# Side-chain swaps in a minibinder for a sigma-70 family factor

A tyrosine sits in the middle of this site, offering a ring to pack against and a hydroxyl for hydrogen bonding. It belongs to the target, a bacterial RNA polymerase sigma factor of the sigma-70 family.

Target sequence: MPNLSDGELIRQVRDGRKDAIEQLYDRHARIVYSFAFRVCGNETMAREVVQLVFLRLWTTKAEFDSGKGAFSSWLITMTRNISIDVLRRERRHQSMVSIDQLEDNPGNSVSDDDPESILMRNDRQEVIATASRRLSPPQQRVIELLYWKGYTLQEIAKMGGEPVGTVKNRLHQALKTLRRHLQGLRGEL

Starting binder, with 64 residues and two helices: SPEFDRAVEEALRLLDEAIEAIEESDRAGGSPEGDREIERAAPAILNGVIYVFITRDELRRRAQ

Backbone model:
């Protein structure tokens, strides 16, 4: 079986080759699902995001330009954008008043995922979470709300009852911590 | 691995730019325009950071 690059496969998808989209799915569906689950918080929305990502790849609405960066980075960007859209749709749906007690049972209790999905979540969620482990809890919260949940700085400030400048300072310190961590990775591999 | 080194340097470049943008916004006293620029830039920066960790873990699985 040819070991084509992701860029070569996406070009074949534009030519209508089903085996190319299947290969892209086999390579990337696990990270797409894990990323989407991290954003959306439940299996149903994460599965929807996976379907939407690969549908977009198949319909050729998304153009990959290898001159603009790696395919994985491009795919992560698309996955985040679609995940945020799905999450924002869910927020609008939930803007209808719910029970004020919030049902102490989370809607994301242990699911009956197949074993492969469980293994993929554990592996990829751990990788994704590693970037934030050196951050303080307030810094983690800013990254969670801004990056993973798609809120604006103003929205985050309102949620916390604090000035936007305070939120910006936490983001600033979080980015400096991440920079220091990445500086430590130079030449590691 | 040149692939990993490139990912790290790209993420560092994005982080440096974002940190400088926040510091410039602070020197200017803050503004809605500066806030929107930070909001527009943050996803790309954090995608770059995440890509470094994905690349590291992929290379570790293949190497050694």
């Amino acid at each position: 079986m040819p070991n084509l690059s992701d860029g070569e496969l996406i070009r074949q998808v534009r030519d209508g080759r089903k085996d190319a989209i299947e290969q892209l799915y086999d390579r990337h569906a696990r990270i797409v699902y894990s990323f989407a689950f991290r954003v959306c918080g439940n299996e149903t929305m994460a599965r929807e995001v996976v379907q939407l990502v690969f549908l977009r790849l198949w319909t050729t609405k998304a153009e990959f330009d290898s001159g603009k960066g790696a395919f994985s980075s491009w795919l992560i960007t698309m996955t985040r954008n679609i995940s945020i859209d799905v999450l924002r749709r869910e927020r609008r749906h939930q803007s209808m008043v719910s029970i004020d007690q919030l049902e102490d049972n989370p809607g994301n209790s242990v699911s009956d995922d197949d074993p492969e999905s469980i293994l993929m979540r554990n592996d990829r969620q751990e990788v994704i979470a590693t970037a934030s482990r050196r951050l303080s809890p307030p810094q983690q919260r800013v990254i969670e709300l801004l990056y993973w949940k798609g809120y604006t700085l103003q929205e985050i400030a309102k949620m916390g009852g604090e000035p936007v400048g305070t939120v910006k300072n936490r983001l600033h310190q979080a980015l400096k911590t991440l920079r220091r961590h990445l500086q430590g990775l130079r030449g590691e591999l | 691995s040149p692939e990993f080194d490139r990912a790290v340097e790209e993420a560092l470049r994005l982080l440096d730019e974002a940190i400088e943008a926040i510091e410039e916004s602070d020197r200017a006293g803050g503004s809605p325009e500066g806030d929107r620029e930070i909001e527009r830039a943050a996803p790309a920066i954090l995608n770059g950071v995440i890509y470094v960790f994905i690349t590291r873990d992929e290379l570790r699985r293949r190497a050694q």

Every structure and effect here is predicted, and none comes from measurement. Each mutant is built on and compared with the baseline, the best design so far. Swaps are always in the binder, and residues numbered above 64 are always the target's.

## Glu23→Ser and Ile54→Trp

What follows when one side chain shrinks and another grows? The pair is predicted to be neutral, so the baseline stays. Ser23, in the first helix, keeps glutamate's hydrogen bond to target His172 but loses its packing. Trp54, in the second, retains target Ile31 and adds Val127. Gain and loss may cancel.

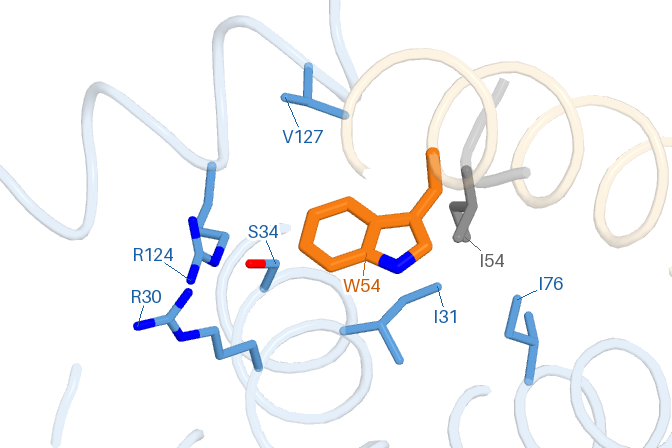
Ile54→Trp, with the old side chain gray, the new one orange, and target residues including Ile31 and Val127 blue. In every panel, a dashed line is a polar contact in that particular model; the discussion ignores those that don't recur across predictions.

## Leu15→Met and Leu59→Phe

How do other hydrophobic residues fare in place of these leucines? Predicted binding is about the same, and neither swap is kept. Flexible Met15 preserves the contacts with target Leu175, Leu178 and Arg179 and also reaches Leu182. Phe59 rests on Leu189, as leucine does.

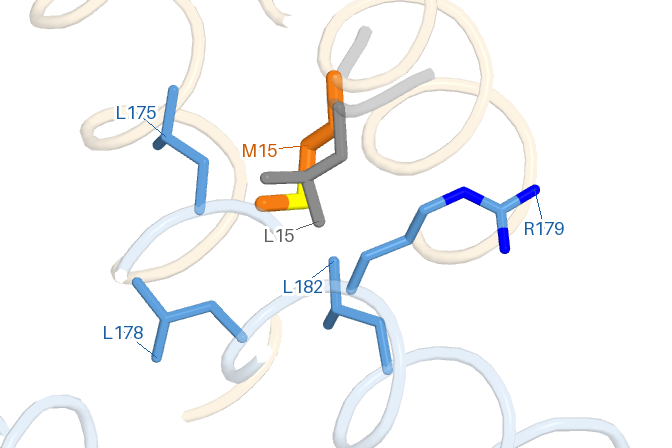
Leu15→Met beside target Leu175, Leu178, Arg179 and Leu182.

## Phe4→His, Tyr51→Val and Asp57→Glu

What comes of replacing two aromatics and lengthening an acid? The combination is predicted to be beneficial and becomes the baseline. His4 keeps target Leu185 and Leu189, and Glu57 keeps Val127. Val51 gives up Ala70 but stays against Ser72 and Ser73, a surface that may suit a compact side chain. Binder Arg56 also gains packing on Leu185 and a salt bridge to Glu188. No single swap can take the credit.

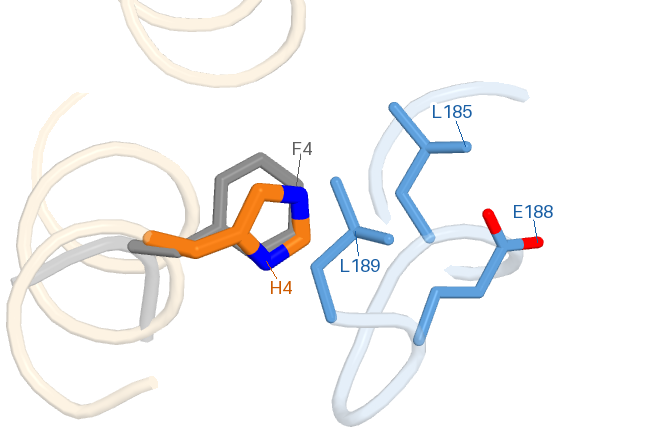
Phe4→His with target Leu185, Glu188 and Leu189.

## Ile50→Thr and Phe53→Asp

What if two hydrophobic positions in the second helix turn polar? Little change is expected, and the baseline stands. Thr50 holds target Phe35 but loses Tyr147 and Trp148. Asp53 sheds the ring's contacts with His181 and Leu185, perhaps compensating with a hydrogen bond to the Ala131 backbone.

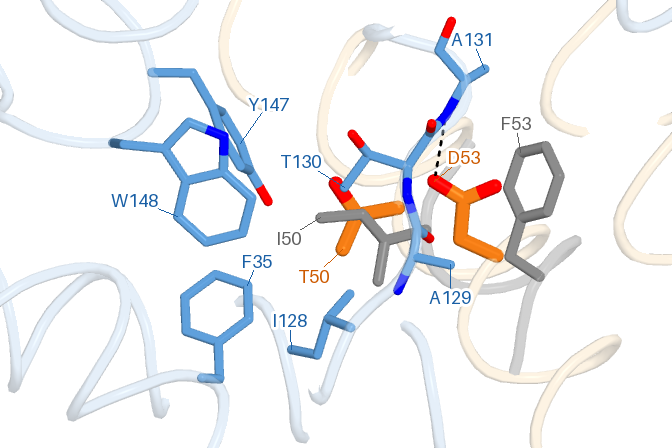
Ile50→Thr and Phe53→Asp among target Phe35, Thr130, Ala131 and Trp148.

## Leu15→Met, Asn47→Trp and Arg56→Tyr

How does the site respond to a methionine and two new rings? Predicted binding is far weaker, and the mutant is dropped. Trp47 loses asparagine's hydrogen bonds to target Thr77 and Tyr147, lying against Ser72, Ser73 and Ile76. Tyr56 forfeits the Glu188 salt bridge and finds no lasting partner. Met15 trades Leu175 for Leu182, and the binder shifts on the target. Since Met15 is tolerated earlier, the rings are the likelier cause.

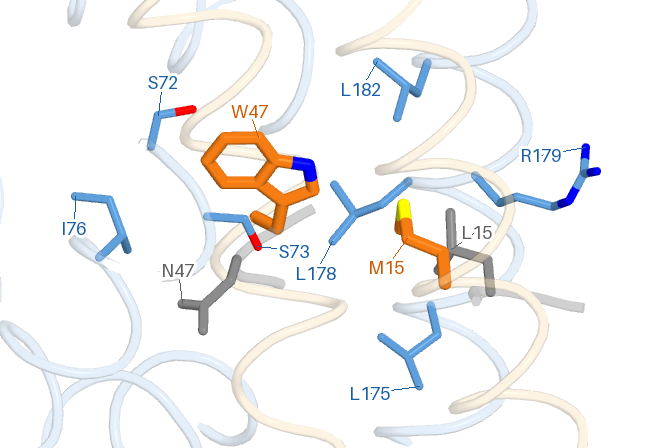
Asn47→Trp and Leu15→Met with target Ser72, Ser73, Ile76, Leu178 and Leu182.

## Ala18→Tyr and Glu57→Asp

What happens when position 18 grows and the shorter acid returns? Together they are expected to help, and both enter the baseline. Asp57 keeps target Val127 and adds a salt bridge to Arg124. Ala18 only grazes Leu175, and Tyr18 has no consistent contact. The new charge pair is a plausible explanation, though it is not tested alone.

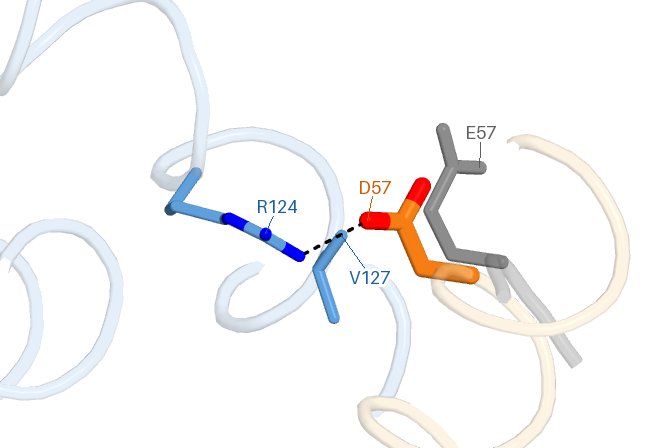
Glu57→Asp next to target Arg124 and Val127.

## Leu46→Tyr, Asn47→Met and Arg56→Val

What do these three second-helix swaps do? They are predicted to be strongly deleterious and are discarded. Tyr46 adds target Trp148 and Leu178 to leucine's contacts. Met47 packs widely but lacks the hydrogen bonds to Thr77 and Tyr147, while Val56 loses Leu185 and the Glu188 salt bridge. Extra packing apparently cannot replace these polar links.

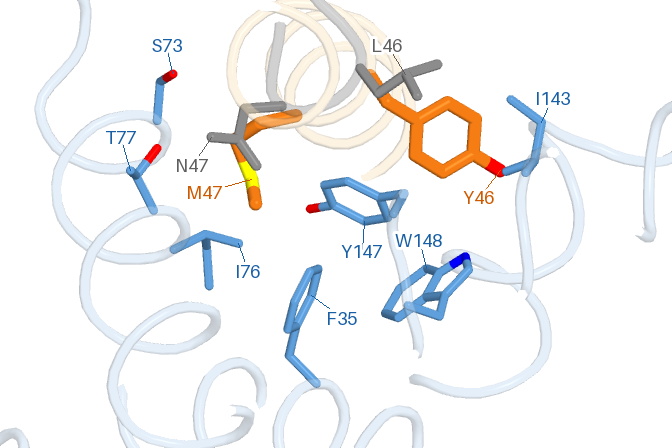
Leu46→Tyr and Asn47→Met near target Thr77, Ile143, Tyr147 and Trp148.

## Ala42→Phe, Val49→Ser and Asp57→Tyr

Where do two aromatics and a serine leave the design? Predicted binding hardly moves, so the baseline remains. Where alanine just brushes target Leu146, Phe42 meets Ile143, Leu146, Tyr147 and Leu171. Possibly offsetting this, Ser49 exchanges Leu182 for Leu178, and Tyr57 touches Arg124 without a charge to pair with it.

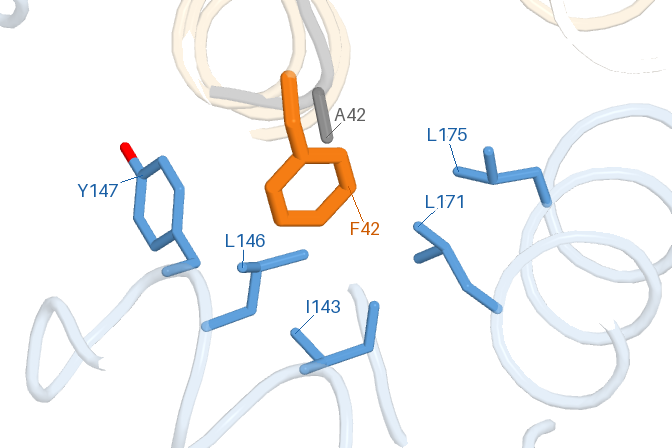
Ala42→Phe among target Ile143, Leu146, Tyr147 and Leu171.

## Ile22→His, Leu46→Phe and Leu59→Met

What is the effect of replacing three branched side chains? The prediction is neutral, and none is carried forward. Phe46 extends beyond target Ile143 and Tyr147 to Ala131, Trp148 and Leu178. His22 loosens the contact with His172, and Met59 stays on Leu189. There seems to be room for a ring at 46, without evident benefit.

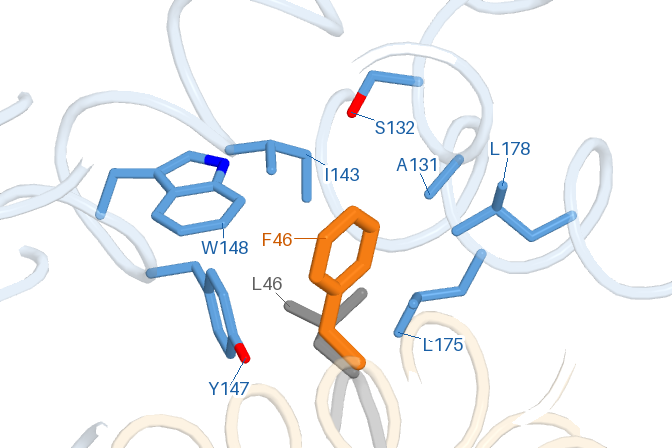
Leu46→Phe with target Ala131, Ile143, Tyr147, Trp148 and Leu178.

## Ala11→Leu, Leu15→Ile and Leu59→Phe

How do three purely hydrophobic exchanges fare? They are expected to hurt badly, and the baseline is unchanged. Leu11 sits more firmly on target Leu182 than alanine does, and Phe59 keeps Leu189, but Ile15 loses Leu175, retaining only Arg179. Phe59 is tolerated earlier, so suspicion falls on added bulk at 11 or on isoleucine's branch close to the helix backbone.

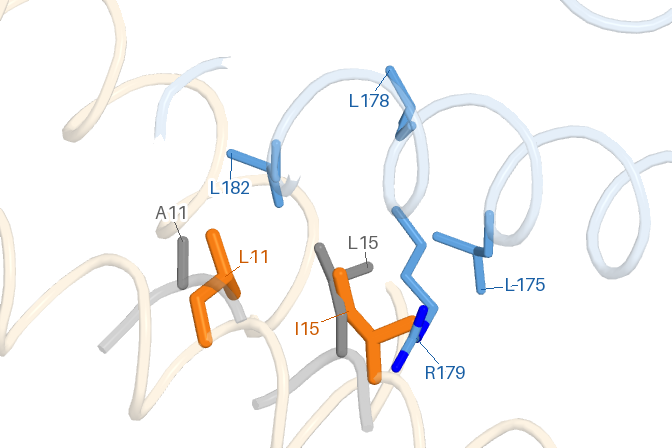
Ala11→Leu and Leu15→Ile facing target Leu175, Leu178, Arg179 and Leu182.

## Asn47→Asp and Val51→Thr

What if shapes stay similar while polarity rises? No real change is predicted, and the swaps are left behind. Asp47 preserves both hydrogen bonds to target Thr77 and Tyr147, supporting the idea that this position needs a short acceptor. Thr51 keeps Ser72 and Ser73 but loses Ile76.

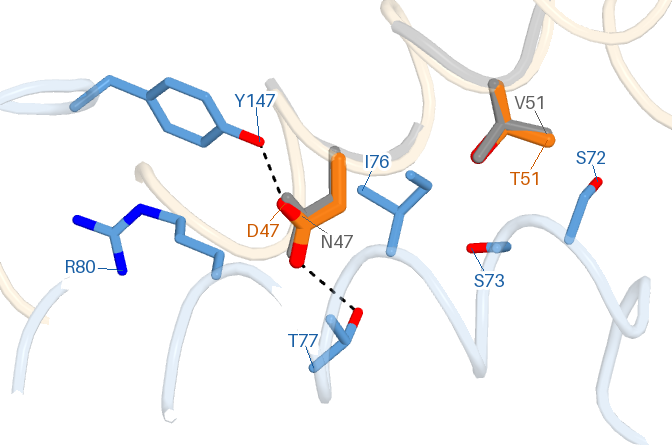
Asn47→Asp and Val51→Thr beside target Ser72, Ser73, Thr77 and Tyr147.

## His4→Phe, Ile19→Leu and Ile54→Val

What results from restoring phenylalanine and replacing two isoleucines? The mutant is predicted to match the baseline, which stays. Phe4 loses histidine's hydrogen bond to the target Glu188 backbone, and Leu19 trades Leu175 for His172. Val54 keeps target Ile31 but no longer reaches Ile76. These positions appear to accept modest changes.

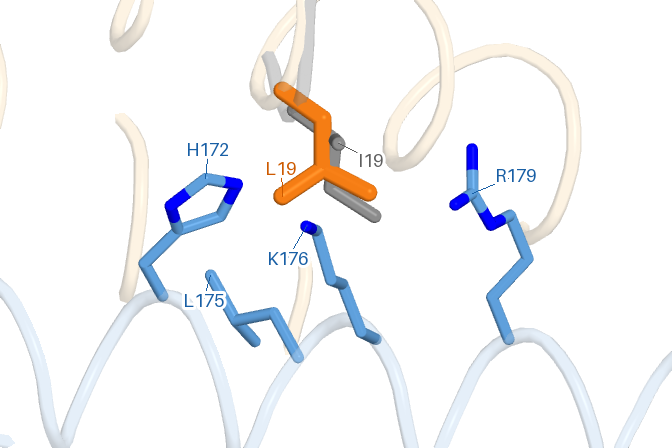
Ile19→Leu with target His172, Leu175, Lys176 and Arg179.

## Glu9→Trp, Leu15→Val and Val51→Asn

Which way does this mixed set go? Predicted binding is weaker, so it is set aside. Trp9 replaces the salt bridge to target Arg186 with packing. Asn51 gives up valine's packing for a hydrogen bond to Ser72. Val15 still touches Leu175 and Arg179, although, like isoleucine, it branches early and suits helices less well than leucine. Any of the three could contribute.

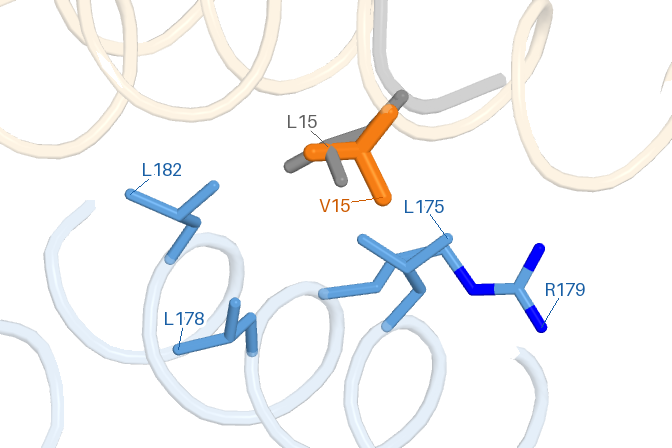
Leu15→Val opposite target Leu175, Leu178, Arg179 and Leu182.

## Tyr18→Asn and Ile45→Ala

What does trimming one side chain in each helix do? It is predicted to be beneficial, giving a new baseline. Asn18 touches target Leu175, whereas Tyr18, Ile45 and Ala45 have no persistent target contact. Binder Leu15 regains Leu178, binder Ile22 regains Leu171, and binder Ser25 again hydrogen-bonds to Lys168. All three contacts vanish in the mutant that introduces Tyr18, so removing the ring may let the first helix settle. The contacts do not explain any contribution from Ala45.

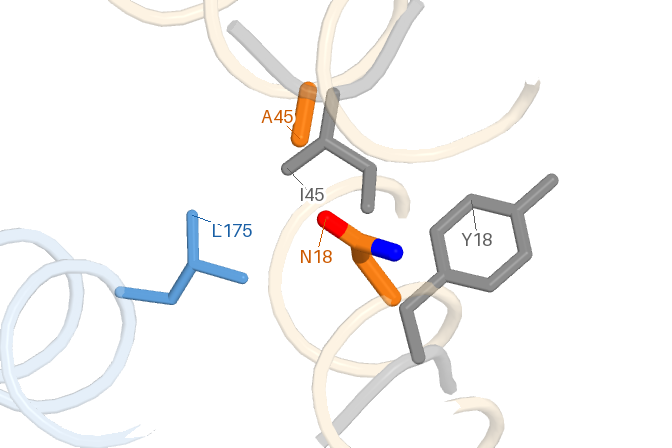
Tyr18→Asn and Ile45→Ala with target Leu175.

## Asp35→Ile and Phe53→Asn

What if one position turns hydrophobic and another polar? The expected effect is neutral, and the baseline holds. Ile35 loses the salt bridge to target Lys168, but binder Asp26 forms one instead. Asn53 exchanges the ring's packing for contact with Val127 and hydrogen bonds to the Val127 and Ala129 backbone. Both losses may thus be repaid.

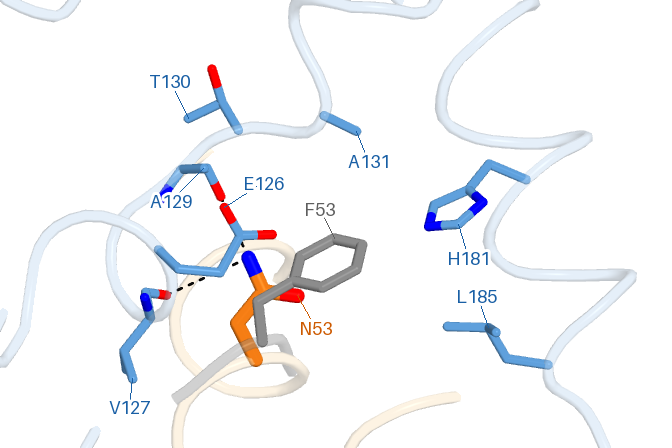
Phe53→Asn near target Val127, Ala129, Thr130 and Leu185.

## What this target wants from a binder

The best design is the Tyr18→Asn and Ile45→Ala mutant. Relative to the start it carries Phe4→His, Ala18→Asn, Ile45→Ala and Tyr51→Val. Its predicted binding is far stronger than the start's, and its interface is modelled with confidence.

Final sequence: SPEHDRAVEEALRLLDENIEAIEESDRAGGSPEGDREIERAAPAALNGVIVVFITRDELRRRAQ

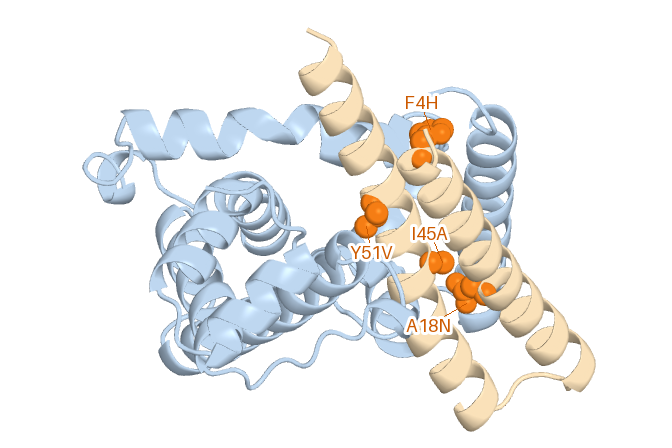
The final complex, with the target pale blue, the binder pale orange, and side chains that differ from the start as orange spheres.

On the binder's second helix, the predictions favor a short hydrogen-bonding residue at 47, asparagine or aspartate, facing target Thr77 and Tyr147. They also favor Arg56 opposite Glu188, Asp57 opposite Arg124, and a compact residue at 51. Binder Leu46, Ile50, Phe53 and Ile54 supply packing, though 50 and 53 tolerate some polar replacements.

On the first helix, the favored pattern is Leu12, leucine or methionine at 15, and Ile19 along the target stretch from Leu175 to Leu182. Acids at 9 and 16 pair with Arg186 and Arg179. A modest side chain at 18 does best together with alanine at 45.

The predictions argue against putting large hydrophobic residues at 47 while removing Arg56, and against isoleucine or valine at 15. These lessons are inferred from combined swaps, in which extra packing is no guarantee of stronger predicted binding.